Client: My target is a C-X-C motif chemokine from a neobatrachian frog, and my binder is a nanobody.

Target sequence: MMFFKAACATLTLFLLFTTAAEAMSLLRSATELRCQCVKLETKQISTKIMANIEVIPSGPHCKNVEVIITLKDGNKVCVDPSASWVERIIKLILERQQNEAEAV

Starting nanobody: QVQLVESGGGSVQAGGSLRLSCAASGSTSSISLMAWFRQAPGKGREGVAVILSSTYYTDAVKGRFTISQDNAKNTLYLQMNSLKPEDTAMYYCAASSRRIKIKFGGGGFDMDYWGQGTQVTVSS

Here is the predicted structure of the unmutated complex.
């Protein structure tokens, strides 16, 4: 009788500990497996107001390739990488030479 | 750790063809973007072609060069047809497993991994 109660208490503590640890891990993994872009800007953005472009390849965080443009005013917009105007920007970036930015 | 090794460079007459290969080894399952770059003597390094969700080429090579990839062999290819003297450059394979940030006013793609390069020389 006493050994059964002690064994039940020990098993209960073990199960509570393991489930809490698993729940914490799942919550952290879920927050790390998210696309950065929630909404895509559909209107073409002038390159004159762009400061930065980030290209984020697909991966465990997001199945989609993500393209994020930082404007000169500091605002960030997500754009559709398949849009023709975005493809033209990717081509322009490929054509840039690194003469001024870096000595090889 | 990813290692990239280019091959297939050499000398060819104008109008000729070459096929460049880039073998990737190491932790290659993390690679999600691969590209070819080139650097001509006295010039900065420039992009040639990239595979992303589709293929992209600079105007200088579009219609003459074809980028392709064999995922089973972890190999990137660049088929170069109708070569011109201005295509003379050191050609580099590059790969990235992380985001690429590009500043307007700065250099092109900031890739995580680079090969040592293979020389392509096109004589007139």
């Amino acid at each position: 009788m006493m050994f059964f109660k002690a064994a039940c208490a020990t098993l209960t503590l073990f199960l509570l500990f393991t489930t809490a640890a698993e729940a914490m891990s799942l919550l952290r993994s879920a927050t790390e497996l998210r696309c950065q872009c929630v909404k895509l800007e559909t209107k073409q953005i002038s390159t004159k107001i762009m400061a930065n472009i980030e290209v984020i390849p697909s991966g465990p965080h997001c199945k989609n390739v993500e393209v994020i443009i930082t404007l000169k005013d500091g605002n960030k917009v997500c754009v559709d990488p398949s849009a023709s105007w975005v493809e033209r920007i990717i081509k322009l970036i490929l054509e840039r030479q690194q003469n001024e930015a870096e000595a090889v | 750790q990813v290692q990239l090794v280019e091959s297939g460079g050499g000398s060819v007459q104008a109008g000729g063809s070459l096929r460049l290969s880039c073998a990737a080894s190491g932790s290659t399952s993390s690679i999600s973007l691969m590209a070819w770059f080139r650097q001509a003597p006295g010039k900065g390094r420039e992009g040639v072609a990239v595979i992303l969700s589709s293929t992209y080429y600079t105007d200088a090579v579009k219609g003459r060069f074809t980028i392709s990839q064999d995922n089973a062999k972890n190999t990137l290819y660049l088929q170069m047809n109708s070569l011109k003297p201005e295509d003379t450059a050191m050609y580099y394979c590059a790969a990235s497993s992380r985001r690429i940030k590009i500043k307007f006013g700065g250099g092109g793609f900031d890739m995580d991994y680079w090969g040592q390069g293979t020389q392509v020389t096109v004589s007139s």

Where does it sit?

Consultant: Against the target's strand from A51 to P57 and its helix around I90 to Q98. Numbering runs sequentially along each chain, without an antibody scheme. Every structure and effect I describe is computed, not measured. The baseline is the best design so far, initially your starting sequence.

Client: Would K103M leave the binder holding the target any differently?

Consultant: No, the prediction is essentially unchanged. This CDR3 lysine only grazes the target's A51 and N52. Methionine rests against N52, to no evident benefit.

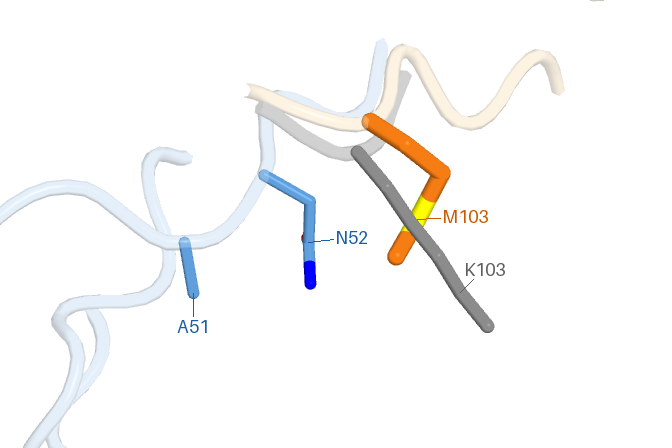
K103M beside target A51 and N52, with the old side chain gray, the new one orange and target residues blue. Throughout, dashed lines are the polar contacts of just the one model drawn; the text goes by what most predictions agree on, which may be fewer bonds.

Client: Is L52W something I'd regret ordering?

Consultant: Probably; predicted binding gets worse. This CDR2 leucine lies against the target's V55 and V65, whereas the mutant has no reliable placement. Tryptophan may be too large for that hydrophobic spot.

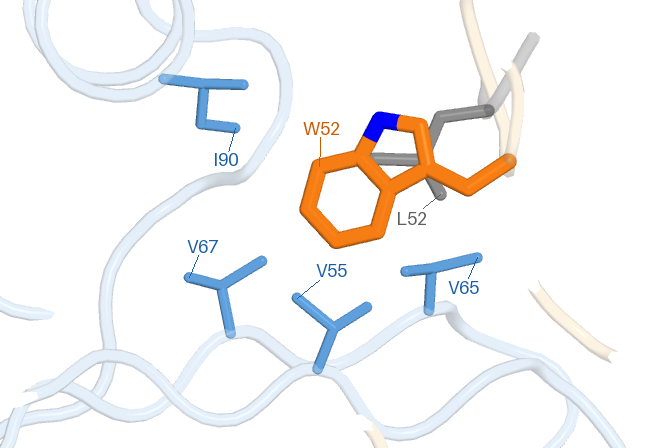
L52W with target V55, V65, V67 and I90.

Client: Does V50L/Y56W/D59E/I102D compromise binding?

Consultant: Yes, severely in the prediction, and its position on the target becomes uncertain. In the baseline, binder V50, Y56 and D59 meet the helix, while I102 pairs its backbone with target I53 and touches I93. Aspartate among those hydrophobic residues could be costly, but no substitution is isolated.

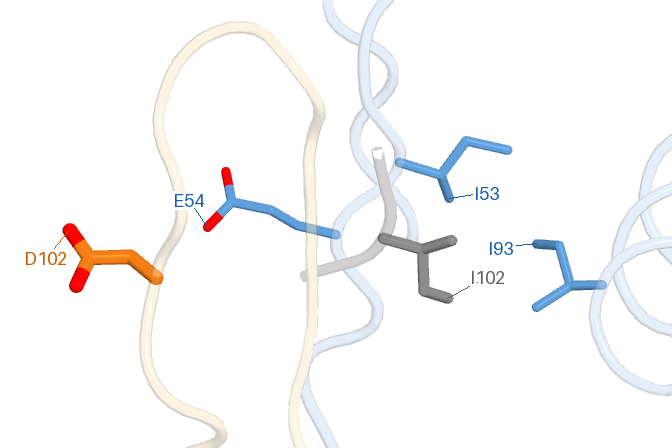
I102D with target I53, E54 and I93, the mutant laid onto the earlier pose.

Client: Does K103Q loosen the hold?

Consultant: No, the modelled hold is unaffected. Glutamine skims the target's A51 and N52 just as lysine does, so the positive charge appears dispensable.

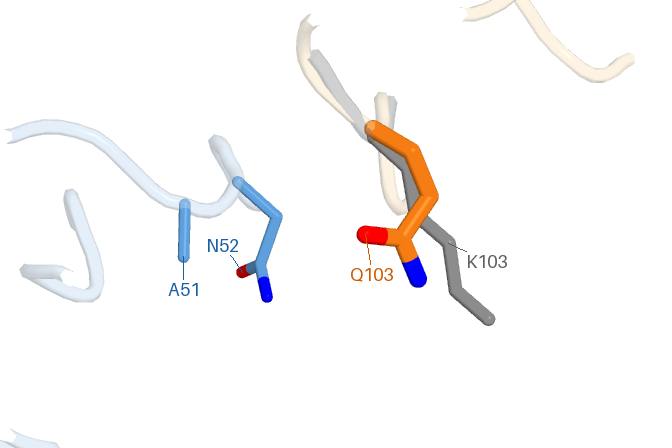
K103Q with target A51 and N52.

Client: I'm planning G107N. What happens to binding?

Consultant: It is predicted to stay put. The CDR3 glycine hardly reaches the target's Q98; asparagine leans on it and adds a hydrogen bond through the binder's backbone. An extra contact need not bring a gain.

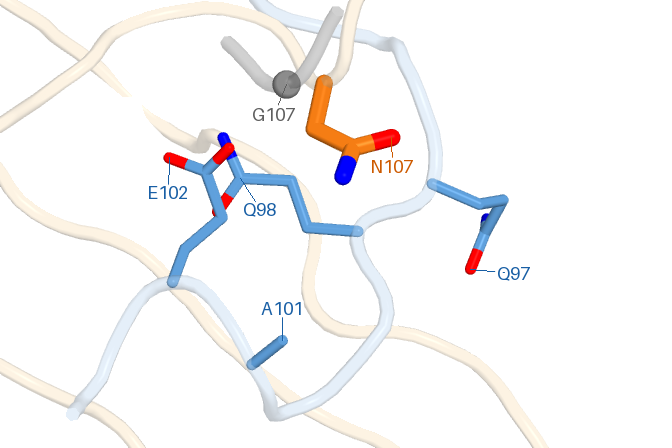
G107N with target Q97, Q98, A101 and E102.

Client: Does L52N/Y56F/D59I/I102L compromise recognition?

Consultant: Yes, predicted recognition suffers badly, with no dependable docking. The binder gives up the leucine against target V55 and V65, the Y56 hydroxyl, and the charge that pairs with target K91. Those losses may matter, but the four substitutions cannot be separated.

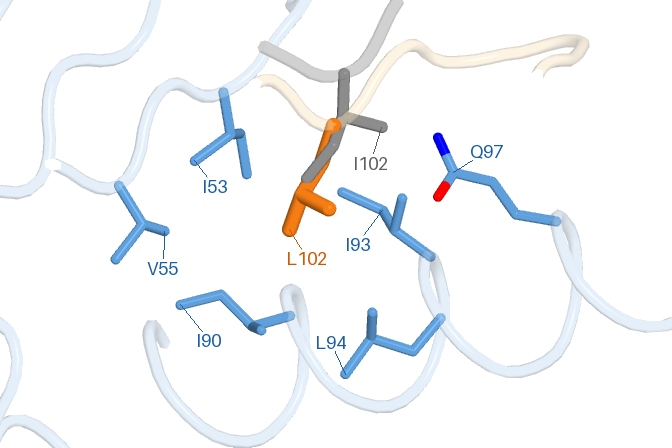
I102L with target I53, V55, I90, I93, L94 and Q97.

Client: Would I102T bind any differently?

Consultant: No, about the same in the model. Threonine keeps the backbone pairing with target I53 and the contact with I93, while binder F109 picks up target I90. Strand pairing uses main-chain atoms, which may explain the tolerance.

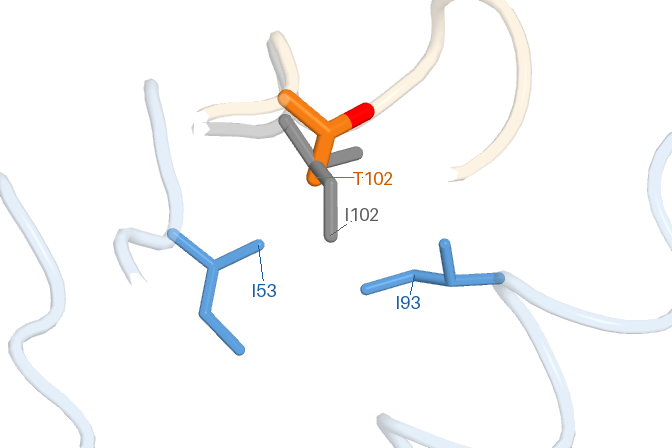
I102T with target I53 and I93.

Client: Would I regret ordering S53L/R98G/I102L/F104I?

Consultant: No, predicted binding improves greatly, and this becomes the baseline. Binder S53 has no stable contact, but leucine there reaches the target's P81 and I90. In CDR3, L102 adds side-chain contact with target I53, and I104 adds I93, both keeping their backbone pairing. Binder G98, like the arginine, only brushes the strand. Elsewhere, binder G107 gains a hydrogen bond to target Q97, and R45 loses one to Q98. Better hydrophobic packing is a plausible cause, though the credit belongs to the group.

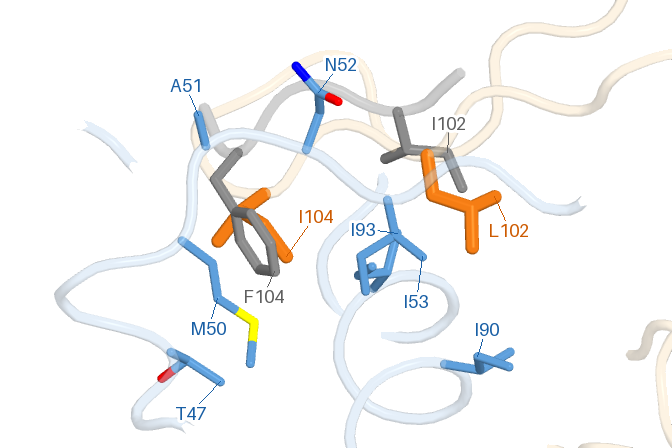
F104I and I102L with target T47, M50, A51, N52, I53, I90 and I93.

Client: Does S54R/T58N/D59Y/L102W compromise binding relative to that baseline?

Consultant: No, it is predicted to match it. Binder R54 gains a salt bridge to target E87, while Y59 gives up one to K91. Binder N58 loses target L94, and W102 keeps its backbone pairing but loses packing against target I53. Gains and losses may cancel, and the baseline stays.

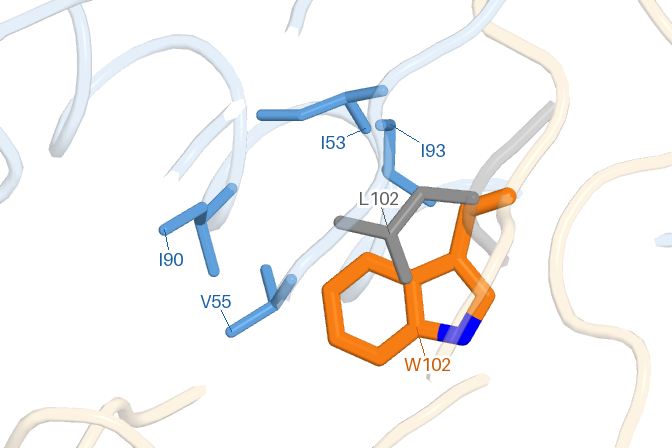
L102W with target I53, V55, I90 and I93.

Client: Does G108P weaken the hold?

Consultant: No, the computed hold is about the same, so it is not adopted here. This CDR3 glycine lightly touches the target's I93 and Q97; proline just grazes E100.

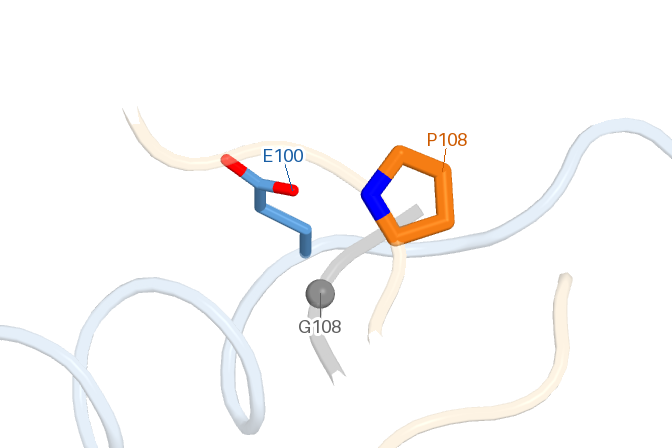
G108P with target E100, the old binder laid onto the new pose.

Client: Suppose I introduce T58Y. What happens?

Consultant: Predicted binding increases, and this is the new baseline. The CDR2 threonine rests on the target's L94 and E95. Tyrosine lies against L94 and Q98 and hydrogen-bonds to the L94 backbone, so its ring and hydroxyl both seem to suit the helix. Binder L53 also reaches target V67.

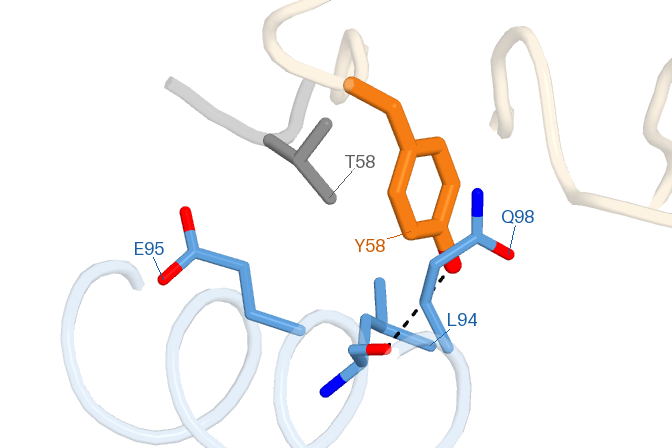
T58Y with target L94, E95 and Q98.

Client: Does F109L compromise recognition?

Consultant: No, predicted recognition is unaffected. This CDR3 position trades the target's Q97 for L94, and hydrogen bonds from binder Y58 and I104 to the helix drop out. An aromatic ring seems optional at 109.

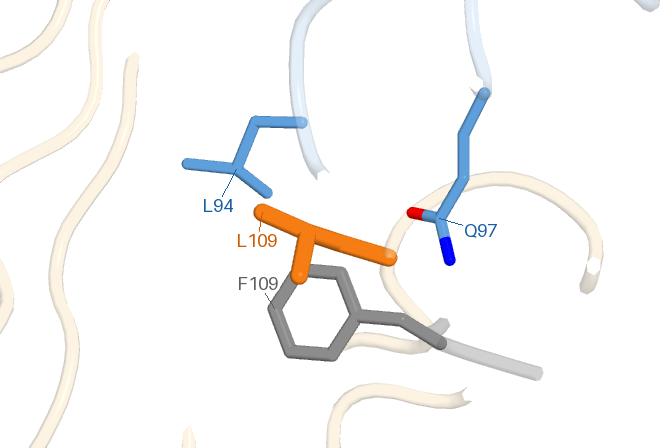
F109L with target L94 and Q97.

Client: Would Y58V/I100V/L102Y/F109I bind differently?

Consultant: Yes, much more weakly in the model, and the pose moves. Binder V58 lacks tyrosine's hydrogen bond and its contact with target Q98. Binder Y102 loses packing on target I53 and I90, and I109 moves from Q97 to I93, although positions 100 and 102 keep their backbone pairing. Losing Y58 probably contributes, but it is not tested alone here.

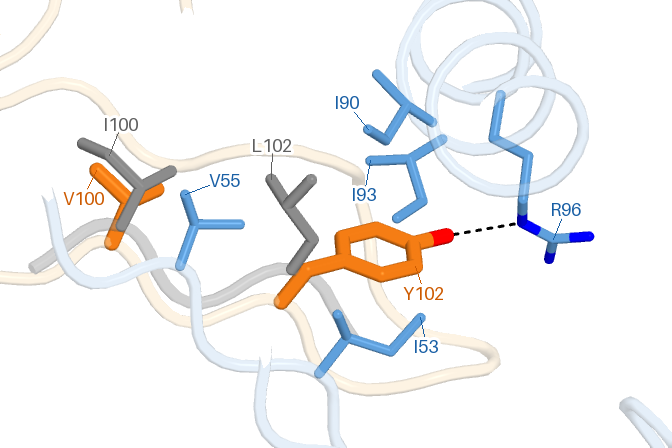
L102Y and I100V with target I53, V55, I90, I93 and R96.

Client: Is R99V an order I'd regret?

Consultant: Not really; predicted binding is unchanged. Valine at this CDR3 position still lies against the target's E54 and I56, without arginine's salt bridge to E54. That charge pair apparently adds little.

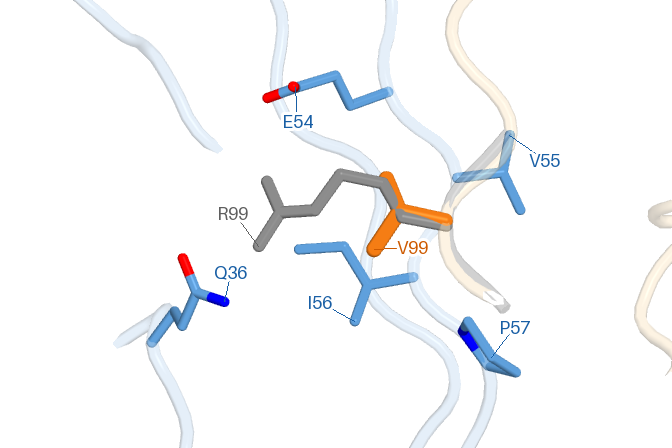
R99V with target Q36, E54, V55, I56 and P57.

Client: Does Y56K compromise binding?

Consultant: Yes, according to the prediction. This CDR2 tyrosine covers the target's I90, K91 and L94, whereas lysine makes no lasting contact. Binder L53 also loses target V67 and I90, and Y58 loses its hydrogen bond. The ring may support the surrounding patch, and a positive charge could be unwelcome near target K91.

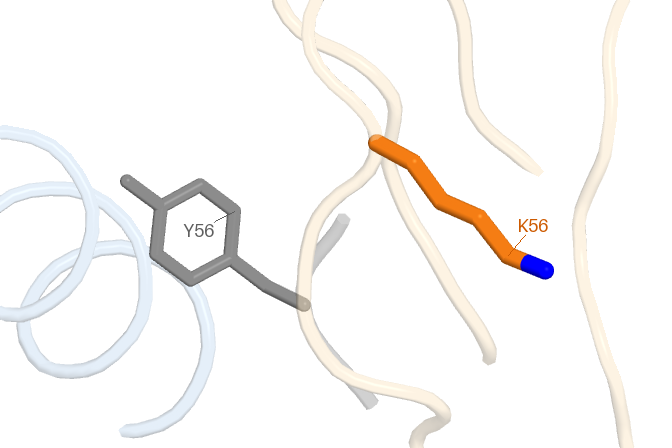
Y56K, with the old binder laid onto the new pose.

Client: With Y58 now in place, does G108P reduce the hold?

Consultant: No, the predicted hold becomes firmer, making this the baseline. The glycine has no steady contact, and proline only brushes target Q97, while binder I104 gains target T47. Proline may stiffen the loop usefully, but these contacts hardly explain the gain. Since it is neutral before T58Y, its benefit may depend on context.

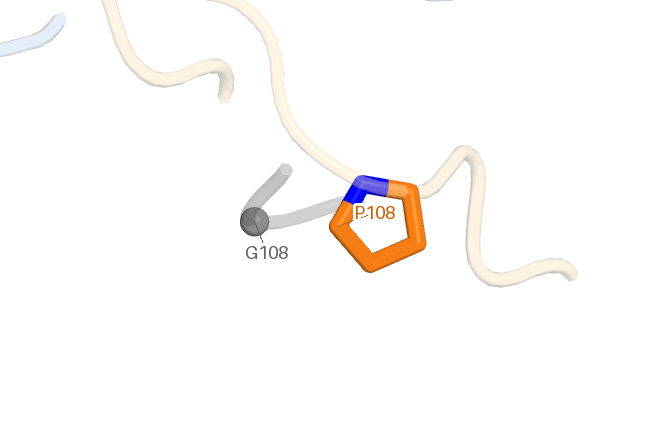
G108P, with the old binder laid onto the new pose.

Client: I'm considering Y56W/Y58K/P108A/F109Y. What happens to binding?

Consultant: It is expected to decrease. Binder W56 moves from the target's K91 and L94 toward Q98, and K58 exchanges tyrosine's contacts for a salt bridge with target E102. Binder A108 and Y109 only skim Q97, and V50 leaves L94. Thinner CDR2 coverage of target L94 may be responsible, though the proline goes too.

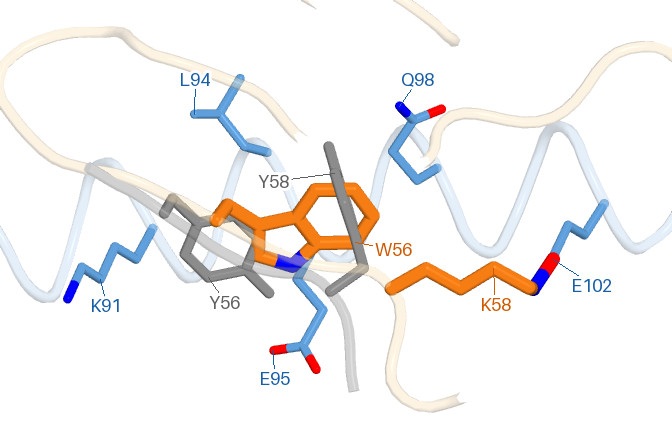
Y56W and Y58K with target K91, L94, E95, Q98 and E102.

Client: Does G98I compromise recognition?

Consultant: Yes, predicted recognition falls sharply. Either residue at this CDR3 position scarcely meets the target's V55 and P57, so direct contacts do not explain it. Further along, binder L102 loses packing on target I53, and I104 trades T47 for I53. Isoleucine, branched next to the backbone, may disfavor a loop shape that glycine allows.

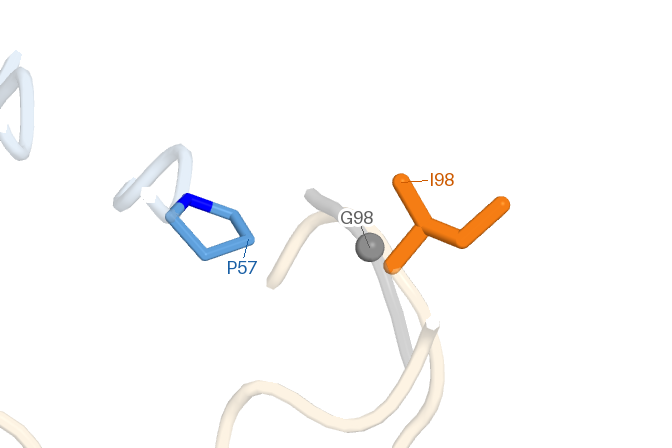
G98I with target P57.

Client: Would L102I/K103P/I104F/P108G bind any differently?

Consultant: Yes, more weakly in the prediction. Binder I102 trades packing on target I53 for Q97. Binder F104 adds target L92 and R96, and P103 and G108 gain backbone hydrogen bonds to Q97, while binder L53 loses target V67. The added contacts do not compensate. Three substitutions undo adopted ones and another puts proline in the pairing strand, so the cause is unresolved.

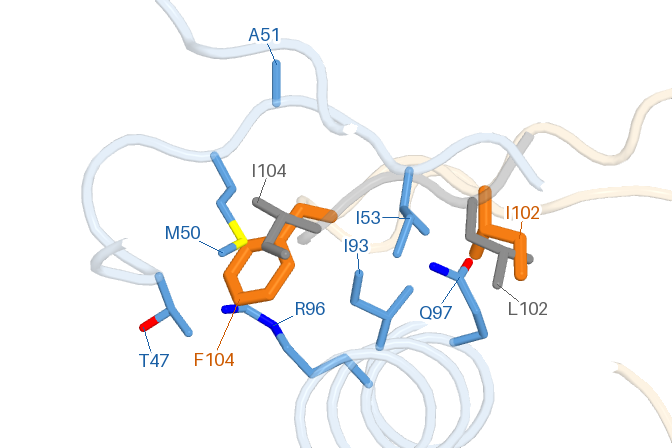
I104F and L102I with target T47, M50, A51, I53, I93, R96 and Q97.

Client: Which design is best overall?

Consultant: The one carrying S53L/T58Y/R98G/I102L/F104I/G108P. It is predicted to bind far better than the start, with a confidently modelled interface.

Final sequence: QVQLVESGGGSVQAGGSLRLSCAASGSTSSISLMAWFRQAPGKGREGVAVILLSTYYYDAVKGRFTISQDNAKNTLYLQMNSLKPEDTAMYYCAASSGRIKLKIGGGPFDMDYWGQGTQVTVSS

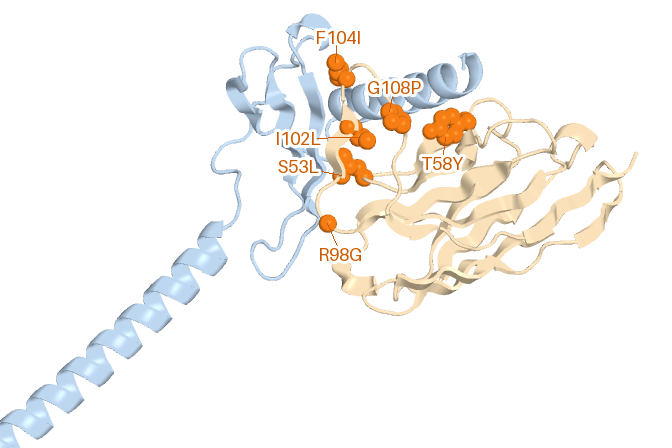
The whole final complex, target pale blue and binder pale orange, with side chains that differ from the start as orange spheres.

Client: What does this target want from a binder?

Consultant: The predictions favor a CDR3 that extends the target's sheet, with binder positions 100, 102 and 104 pairing with target V55, I53 and A51. Leucine at 102 and isoleucine at 104 also bridge to target I93, though their benefit is seen only in combination. Glycine at 98 and, with Y58 present, proline at 108 are favored, perhaps for loop shape.

In CDR2, they favor leucines at 52 and 53 against the hydrophobic patch around target V55, V67 and I90, and tyrosines at 56 and 58 covering target L94 and hydrogen-bonding to the helix. Binder positions 99, 103, 107 and 109 tolerate the single substitutions tried, and added salt bridges show no clear benefit. The predictions argue against tryptophan at 52, lysine at 56 and isoleucine at 98, and, less certainly, against aspartate at 102 or giving up the tyrosine at 58.